# Nanobody variants against CheA

The target is the CheA signal transduction histidine kinase from the Patescibacteria group.

Target sequence: MVKVDLSGYKNLYLQTAKEYLNKLSVSLDELSRDVSNKEALNNLHIASHSLKSQSQVMNYENVVEICLDIENVSSNALQGVIQLNNDAILNIQKEAGKLREMLKQVQHDN

Starting nanobody, numbered sequentially: EVQLVESGGGLVQAGGSLRLFCAASGFTISGYALAWLRQAPGKRREWVAMILTRGLWIYADSVKDRFTISRDNAKNTVSLQMNSLKPEDTAIYFCAAIKLLDDDPNGITIHWGQGTQVTVSS

All structures and binding effects described here are computed predictions, and none has been measured.

## Design 1: Y59A+P105A

Y59A+P105A is predicted to bind worse than the starting nanobody, which serves as the parent until a design outranks it. In the parent, CDR2 residue Y59 makes a backbone hydrogen bond to target N85. CDR3 residue P105 makes one to target H45 and rests against H49. Alanine removes both rings, but the variant has no reliable pose to show which loss matters.

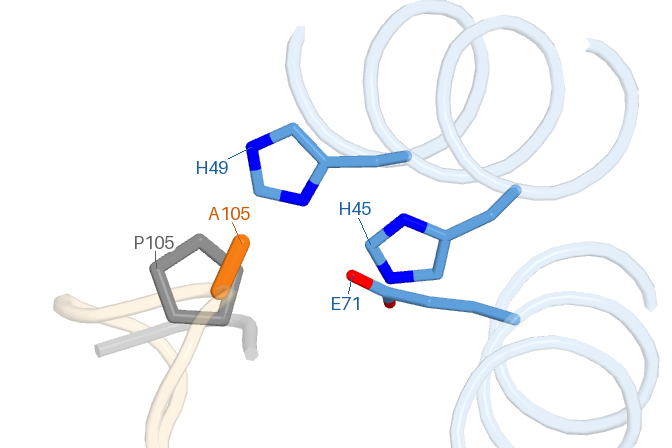
P105A beside target H45, H49 and E71, with the old side chain gray, the new one orange and target residues blue. Dashes in these pictures mark polar contacts in a single prediction; the text follows the consensus of the predictions, so the two can differ.

## Design 2: A33S+L100T

With A33S+L100T, the nanobody is predicted to bind worse. Its A33, in CDR1, only grazes target N72, while L100 in CDR3 lies against target E71 and N72. The new contacts are uncertain, though the shorter, more polar threonine may cover that helix less well.

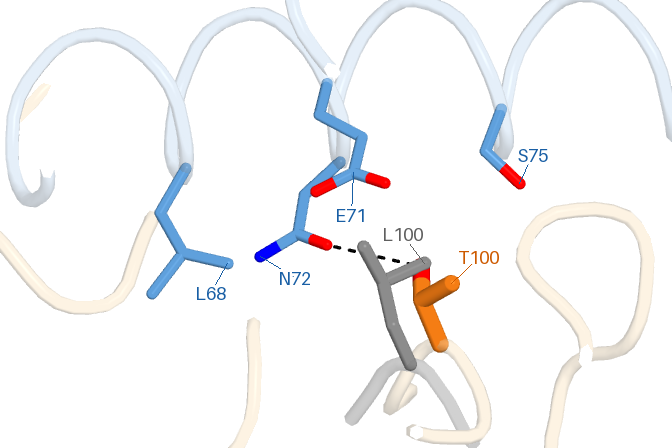
L100T near target L68, E71, N72 and S75.

## Design 3: T53V+I108V

The T53V+I108V design is predicted to bind worse. Binder T53 hydrogen-bonds to target D69 through both backbone and side chain, and binder I108 leans on target Q79. Valine lacks threonine's hydroxyl and is smaller than isoleucine. Either difference could contribute, but the variant cannot be placed with confidence.

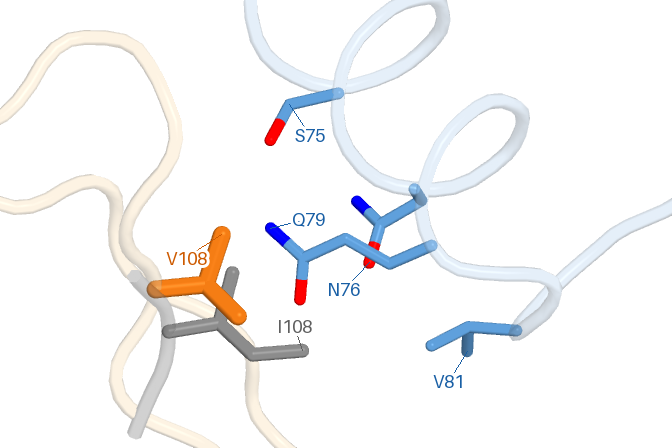
I108V with target S75, N76, Q79 and V81.

## Design 4: W57H+P105L

Combining swaps as W57H+P105L gives a design predicted to bind worse. Binder W57 packs against target N91 and bonds to it through the backbone, while binder P105 meets target H45 and H49. One side chain shrinks and the other grows. No dependable pose emerges, and their effects cannot be separated.

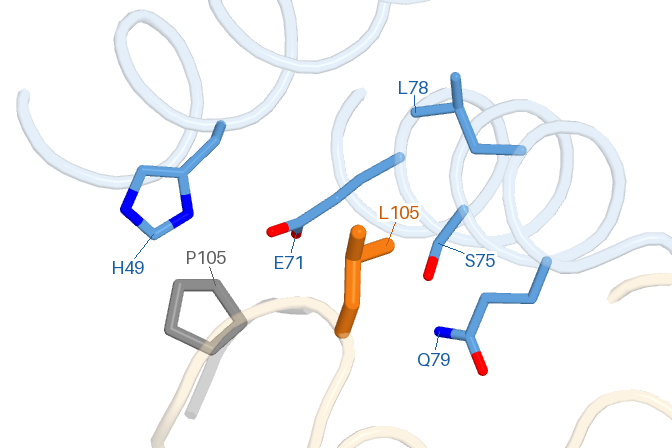
P105L laid onto the parent's pose, near target H49, E71, S75, L78 and Q79.

## Design 5: L52G+I108P

L52G+I108P is predicted to bind worse than the parent. Binder L52 covers target D69, N72 and V73, a patch that glycine has no side chain to fill. Proline at binder 108 could also bend CDR3 where it touches target Q79. Both ideas are inferences, since the variant's placement is unresolved.

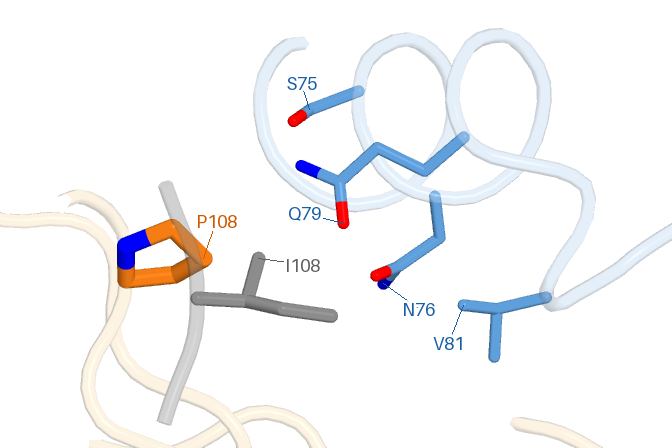
I108P beside target S75, N76, Q79 and V81.

## Design 6: L100Y+N106S

A nanobody carrying L100Y+N106S is predicted to bind worse. Tyrosine may be too bulky where binder L100 meets target E71 and N72. Binder N106 bonds to target Q79 through its backbone, which serine could do in principle, but the modelled complex is too uncertain to tell.

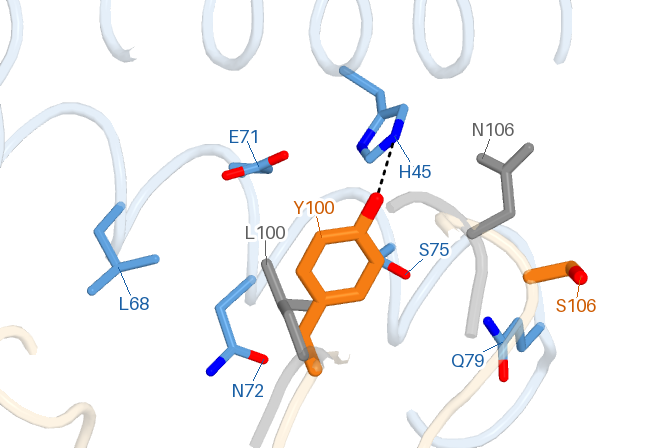
L100Y+N106S with target H45, E71, N72 and Q79.

## Design 7: G55Y+I58F

The G55Y+I58F pair is predicted to bind worse. Binder G55 just brushes target D69, and binder I58 sits against target V73 and A88. Aromatic rings might crowd this stretch of CDR2, and losing glycine might strain its turn. There is no trustworthy pose to check either idea.

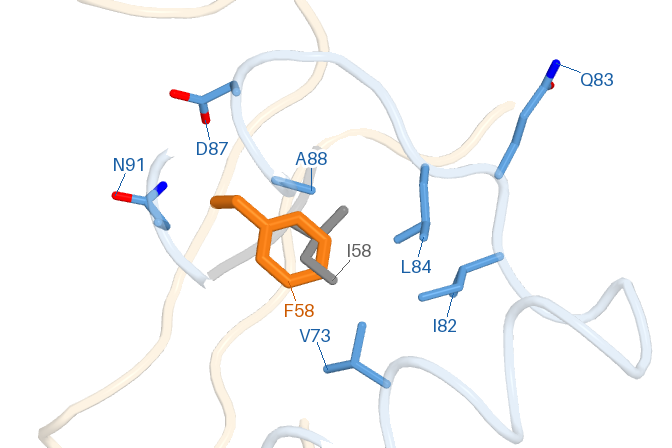
I58F among target V73, I82, A88 and N91.

## Design 8: P105D

On its own, P105D is predicted to bind worse. The swap puts a carboxylate where the binder's nonpolar proline rests on target H49, next to H45. The new contacts are unknown, but stripping water from a charge is costly, so this site may prefer a nonpolar side chain.

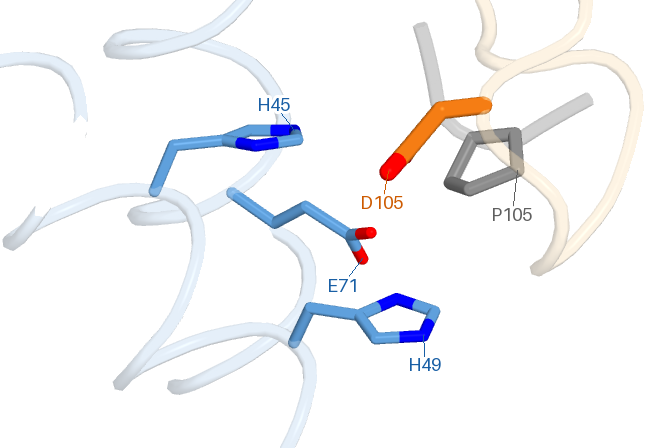
P105D next to target H45, H49 and E71.

## Design 9: M50E+R54S

M50E+R54S yields a design predicted to bind worse. Binder M50 touches target N76 and I82. Binder R54 lies along target E65, I66 and D69 and forms a salt bridge with E65. Although the variant's geometry is unsettled, a charge beside target I82 and a missing salt bridge are both plausible costs.

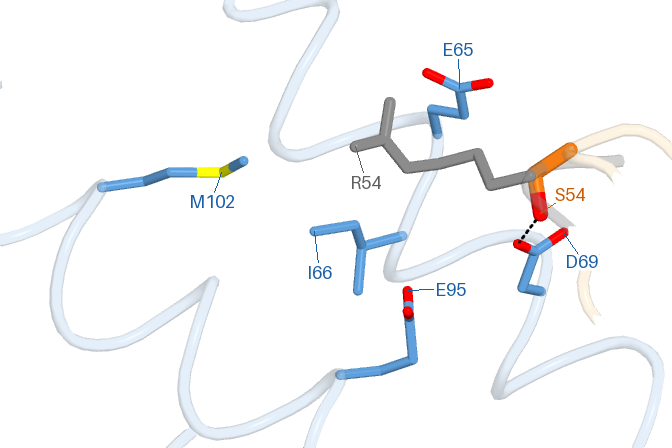
R54S near target E65, I66, D69 and E95.

## Design 10: W57H+P105H

With W57H+P105H, the design is predicted to bind worse. Histidine offers target N91 less surface than tryptophan does, and at binder 105 it brings a polar ring to the site beside target H45 and H49. Either could be unfavorable, but no reliable pose distinguishes them.

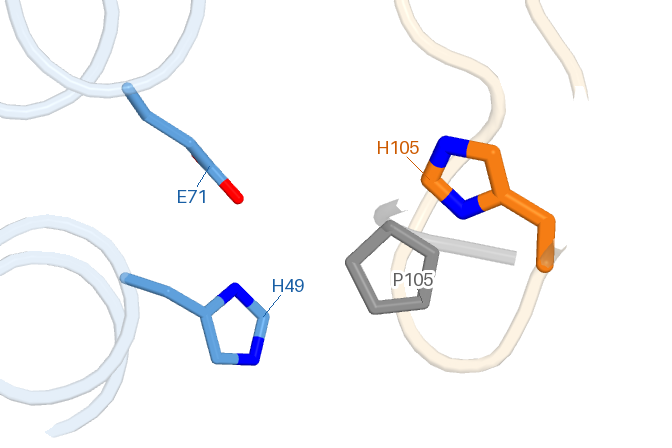
P105H overlaid on the parent's pose, with target H49 and E71.

## Design 11: L52F+G107V

The L52F+G107V variant is predicted to bind worse, so the starting nanobody remains the parent. Phenylalanine may fit poorly in leucine's place against target D69, N72 and V73. Binder G107 scarcely reaches target Q79, and valine there could restrict the CDR3 backbone. How this variant sits on the target is unclear.

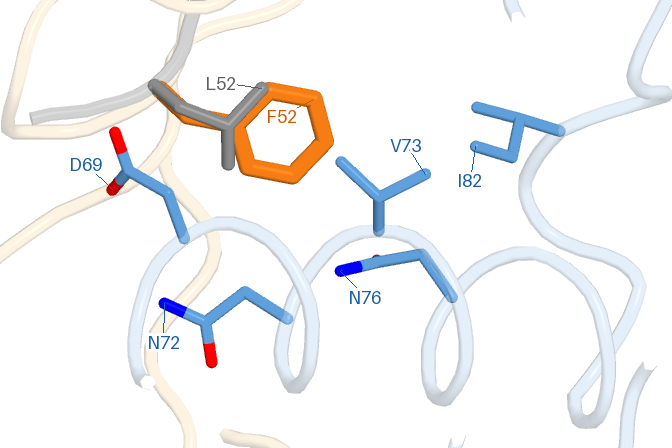
L52F with target D69, N72, V73, N76 and I82.

## Design 12: P105I+N106Y

P105I+N106Y is predicted to bind better and becomes the parent. Binder I105 keeps the backbone bond to target H45 and the contact with H49, and now packs against H45 too. Binder Y106 retains the backbone bond to target Q79, adds a hydrogen bond to N42, and lies against H45 and L78. Elsewhere, binder L56 gains contact with target D69.

The larger side chains probably help by covering more of the target's helices while preserving the backbone bonds. This design does not show how much each swap contributes.

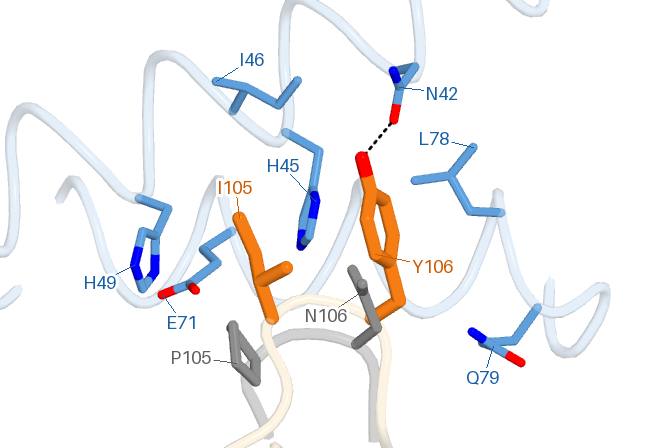
P105I+N106Y among target N42, H45, H49, L78 and Q79.

## Design 13: I58L+Y59R

Adding I58L+Y59R gives a design predicted to bind better, and both swaps carry forward. Binder L58 touches target V73 and A88 as isoleucine does, and binder R59 keeps the backbone bond to target N85. Binder L52, L56 and K64 lose their packing against target N72, D69 and D87, respectively. These contacts do not explain the gain.

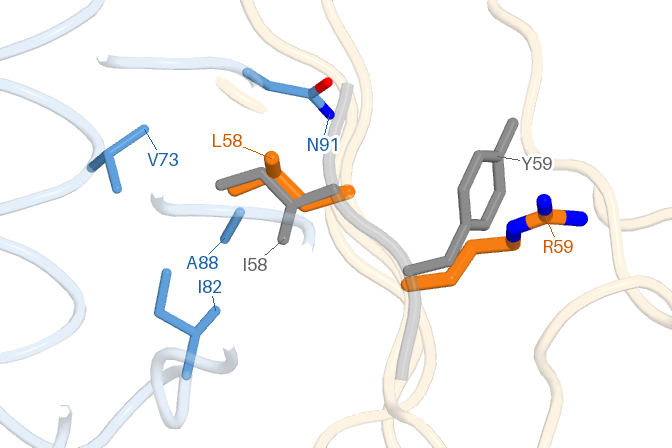
I58L+Y59R beside target V73, I82, A88 and N91.

## Design 14: L58W+Y106N

The L58W+Y106N design is predicted to bind far worse, and the parent stays. Returning binder 106 to asparagine removes the tyrosine that reaches target N42, H45 and L78. Tryptophan at binder 58 may also overfill the space by target V73 and A88. The variant has no dependable pose, and either swap could be responsible.

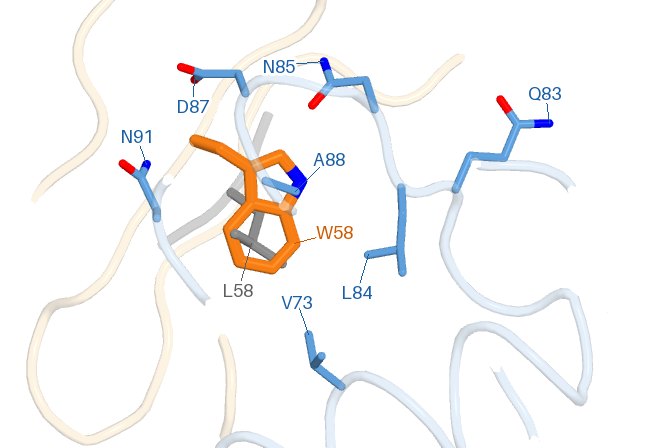
L58W near target V73, N85, A88 and N91.

## Design 15: D102E

With D102E alone, the nanobody is predicted to bind better, making it the new parent. Neither aspartate nor glutamate at this CDR3 position holds a steady contact with the target. The swap keeps the charge and lengthens the side chain by one carbon, and the contacts offer no reason for the result.

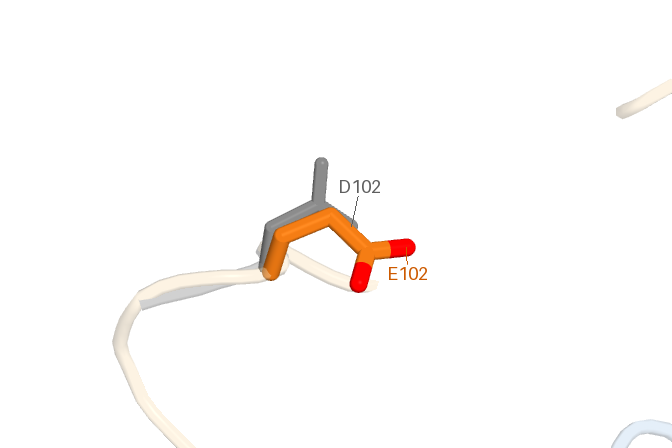
D102E, with no target residue close enough to draw.

## Design 16: L52N+I98S

L52N+I98S is predicted to bind far worse and is not kept. Binder L52 packs against target D69 and V73, whereas N52 hydrogen-bonds to the backbone of target D69. Likewise, binder I98 rests on target N76, whereas S98 hydrogen-bonds to it.

Nearby, binder T53 loses its hydrogen bond to target D69, and binder L56 loses contact with target N91. Binder M50 now touches target V73, and binder R54 no longer sits by the like charge of target K98. The new hydrogen bonds probably fail to repay the lost packing, since polar groups must give up water to form them.

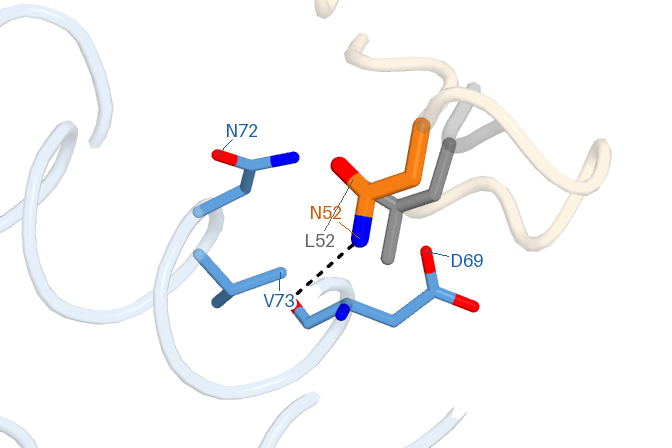
L52N with target D69, N72 and V73.

## Design 17: Y106I

The single swap Y106I gives a design predicted to bind far worse, leaving the parent unchanged. Binder Y106 spreads over target N42, H45 and L78 and hydrogen-bonds to N42. The isoleucine variant cannot be placed reliably. A nonpolar side chain alone seems insufficient here, which suggests that tyrosine's reach, flat ring or hydroxyl matters.

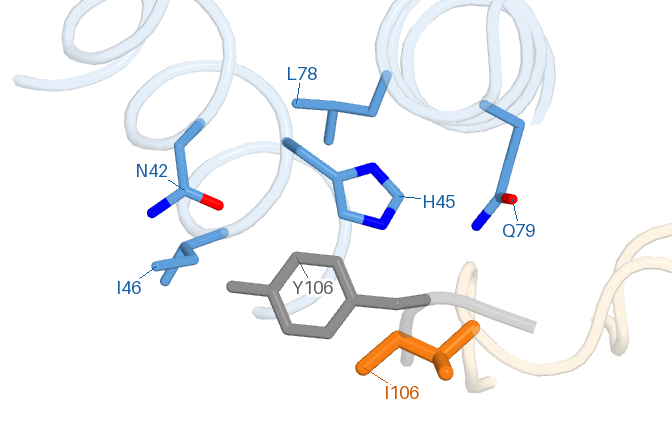
Y106I laid onto the parent's pose, near target N42, H45, I46, L78 and Q79.

## The resulting nanobody

The best design is design 15, which carries I58L+Y59R+D102E+P105I+N106Y. It is predicted to bind far better than the starting nanobody, and its interface is modelled with confidence.

Its sequence: EVQLVESGGGLVQAGGSLRLFCAASGFTISGYALAWLRQAPGKRREWVAMILTRGLWLRADSVKDRFTISRDNAKNTVSLQMNSLKPEDTAIYFCAAIKLLEDDIYGITIHWGQGTQVTVSS

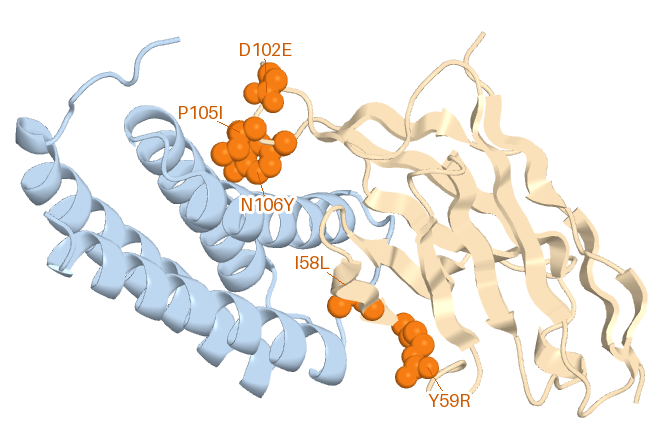
The whole final complex, with the target pale blue, the binder pale orange and side chains that differ from the start as orange spheres.

## What this target wants from a binder

In CDR3, the predictions favor tyrosine at binder 106, against target N42, H45 and L78, together with isoleucine at 105, against target H45, I46 and H49. Aliphatic binder residues I98, L100 and I108 cover target N76, E71, N72 and Q79. Glutamate is preferred to aspartate at binder 102, for no evident reason.

In CDR2, the favored design sets medium-sized nonpolar residues M50, L52 and L58 against a patch including target V73, I82 and A88, with binder L56 on target N91 and E95. Polar contacts accompany them: binder T53 hydrogen-bonds to target D69, binder R54 forms salt bridges with target D69 and E95, and the backbone of binder R59 bonds to target N85. Framework residues W47, D61 and K64 extend the interface to target I82, Q83, N85 and D87.

The predictions argue most directly against isoleucine at binder 106 and aspartate at 105, each tested alone. Paired swaps suggest, less firmly, avoiding aromatic bulk at binder 52 and 58, and avoiding small or polar replacements for the nonpolar side chains at 50, 52, 98 and 100, even when they add hydrogen bonds.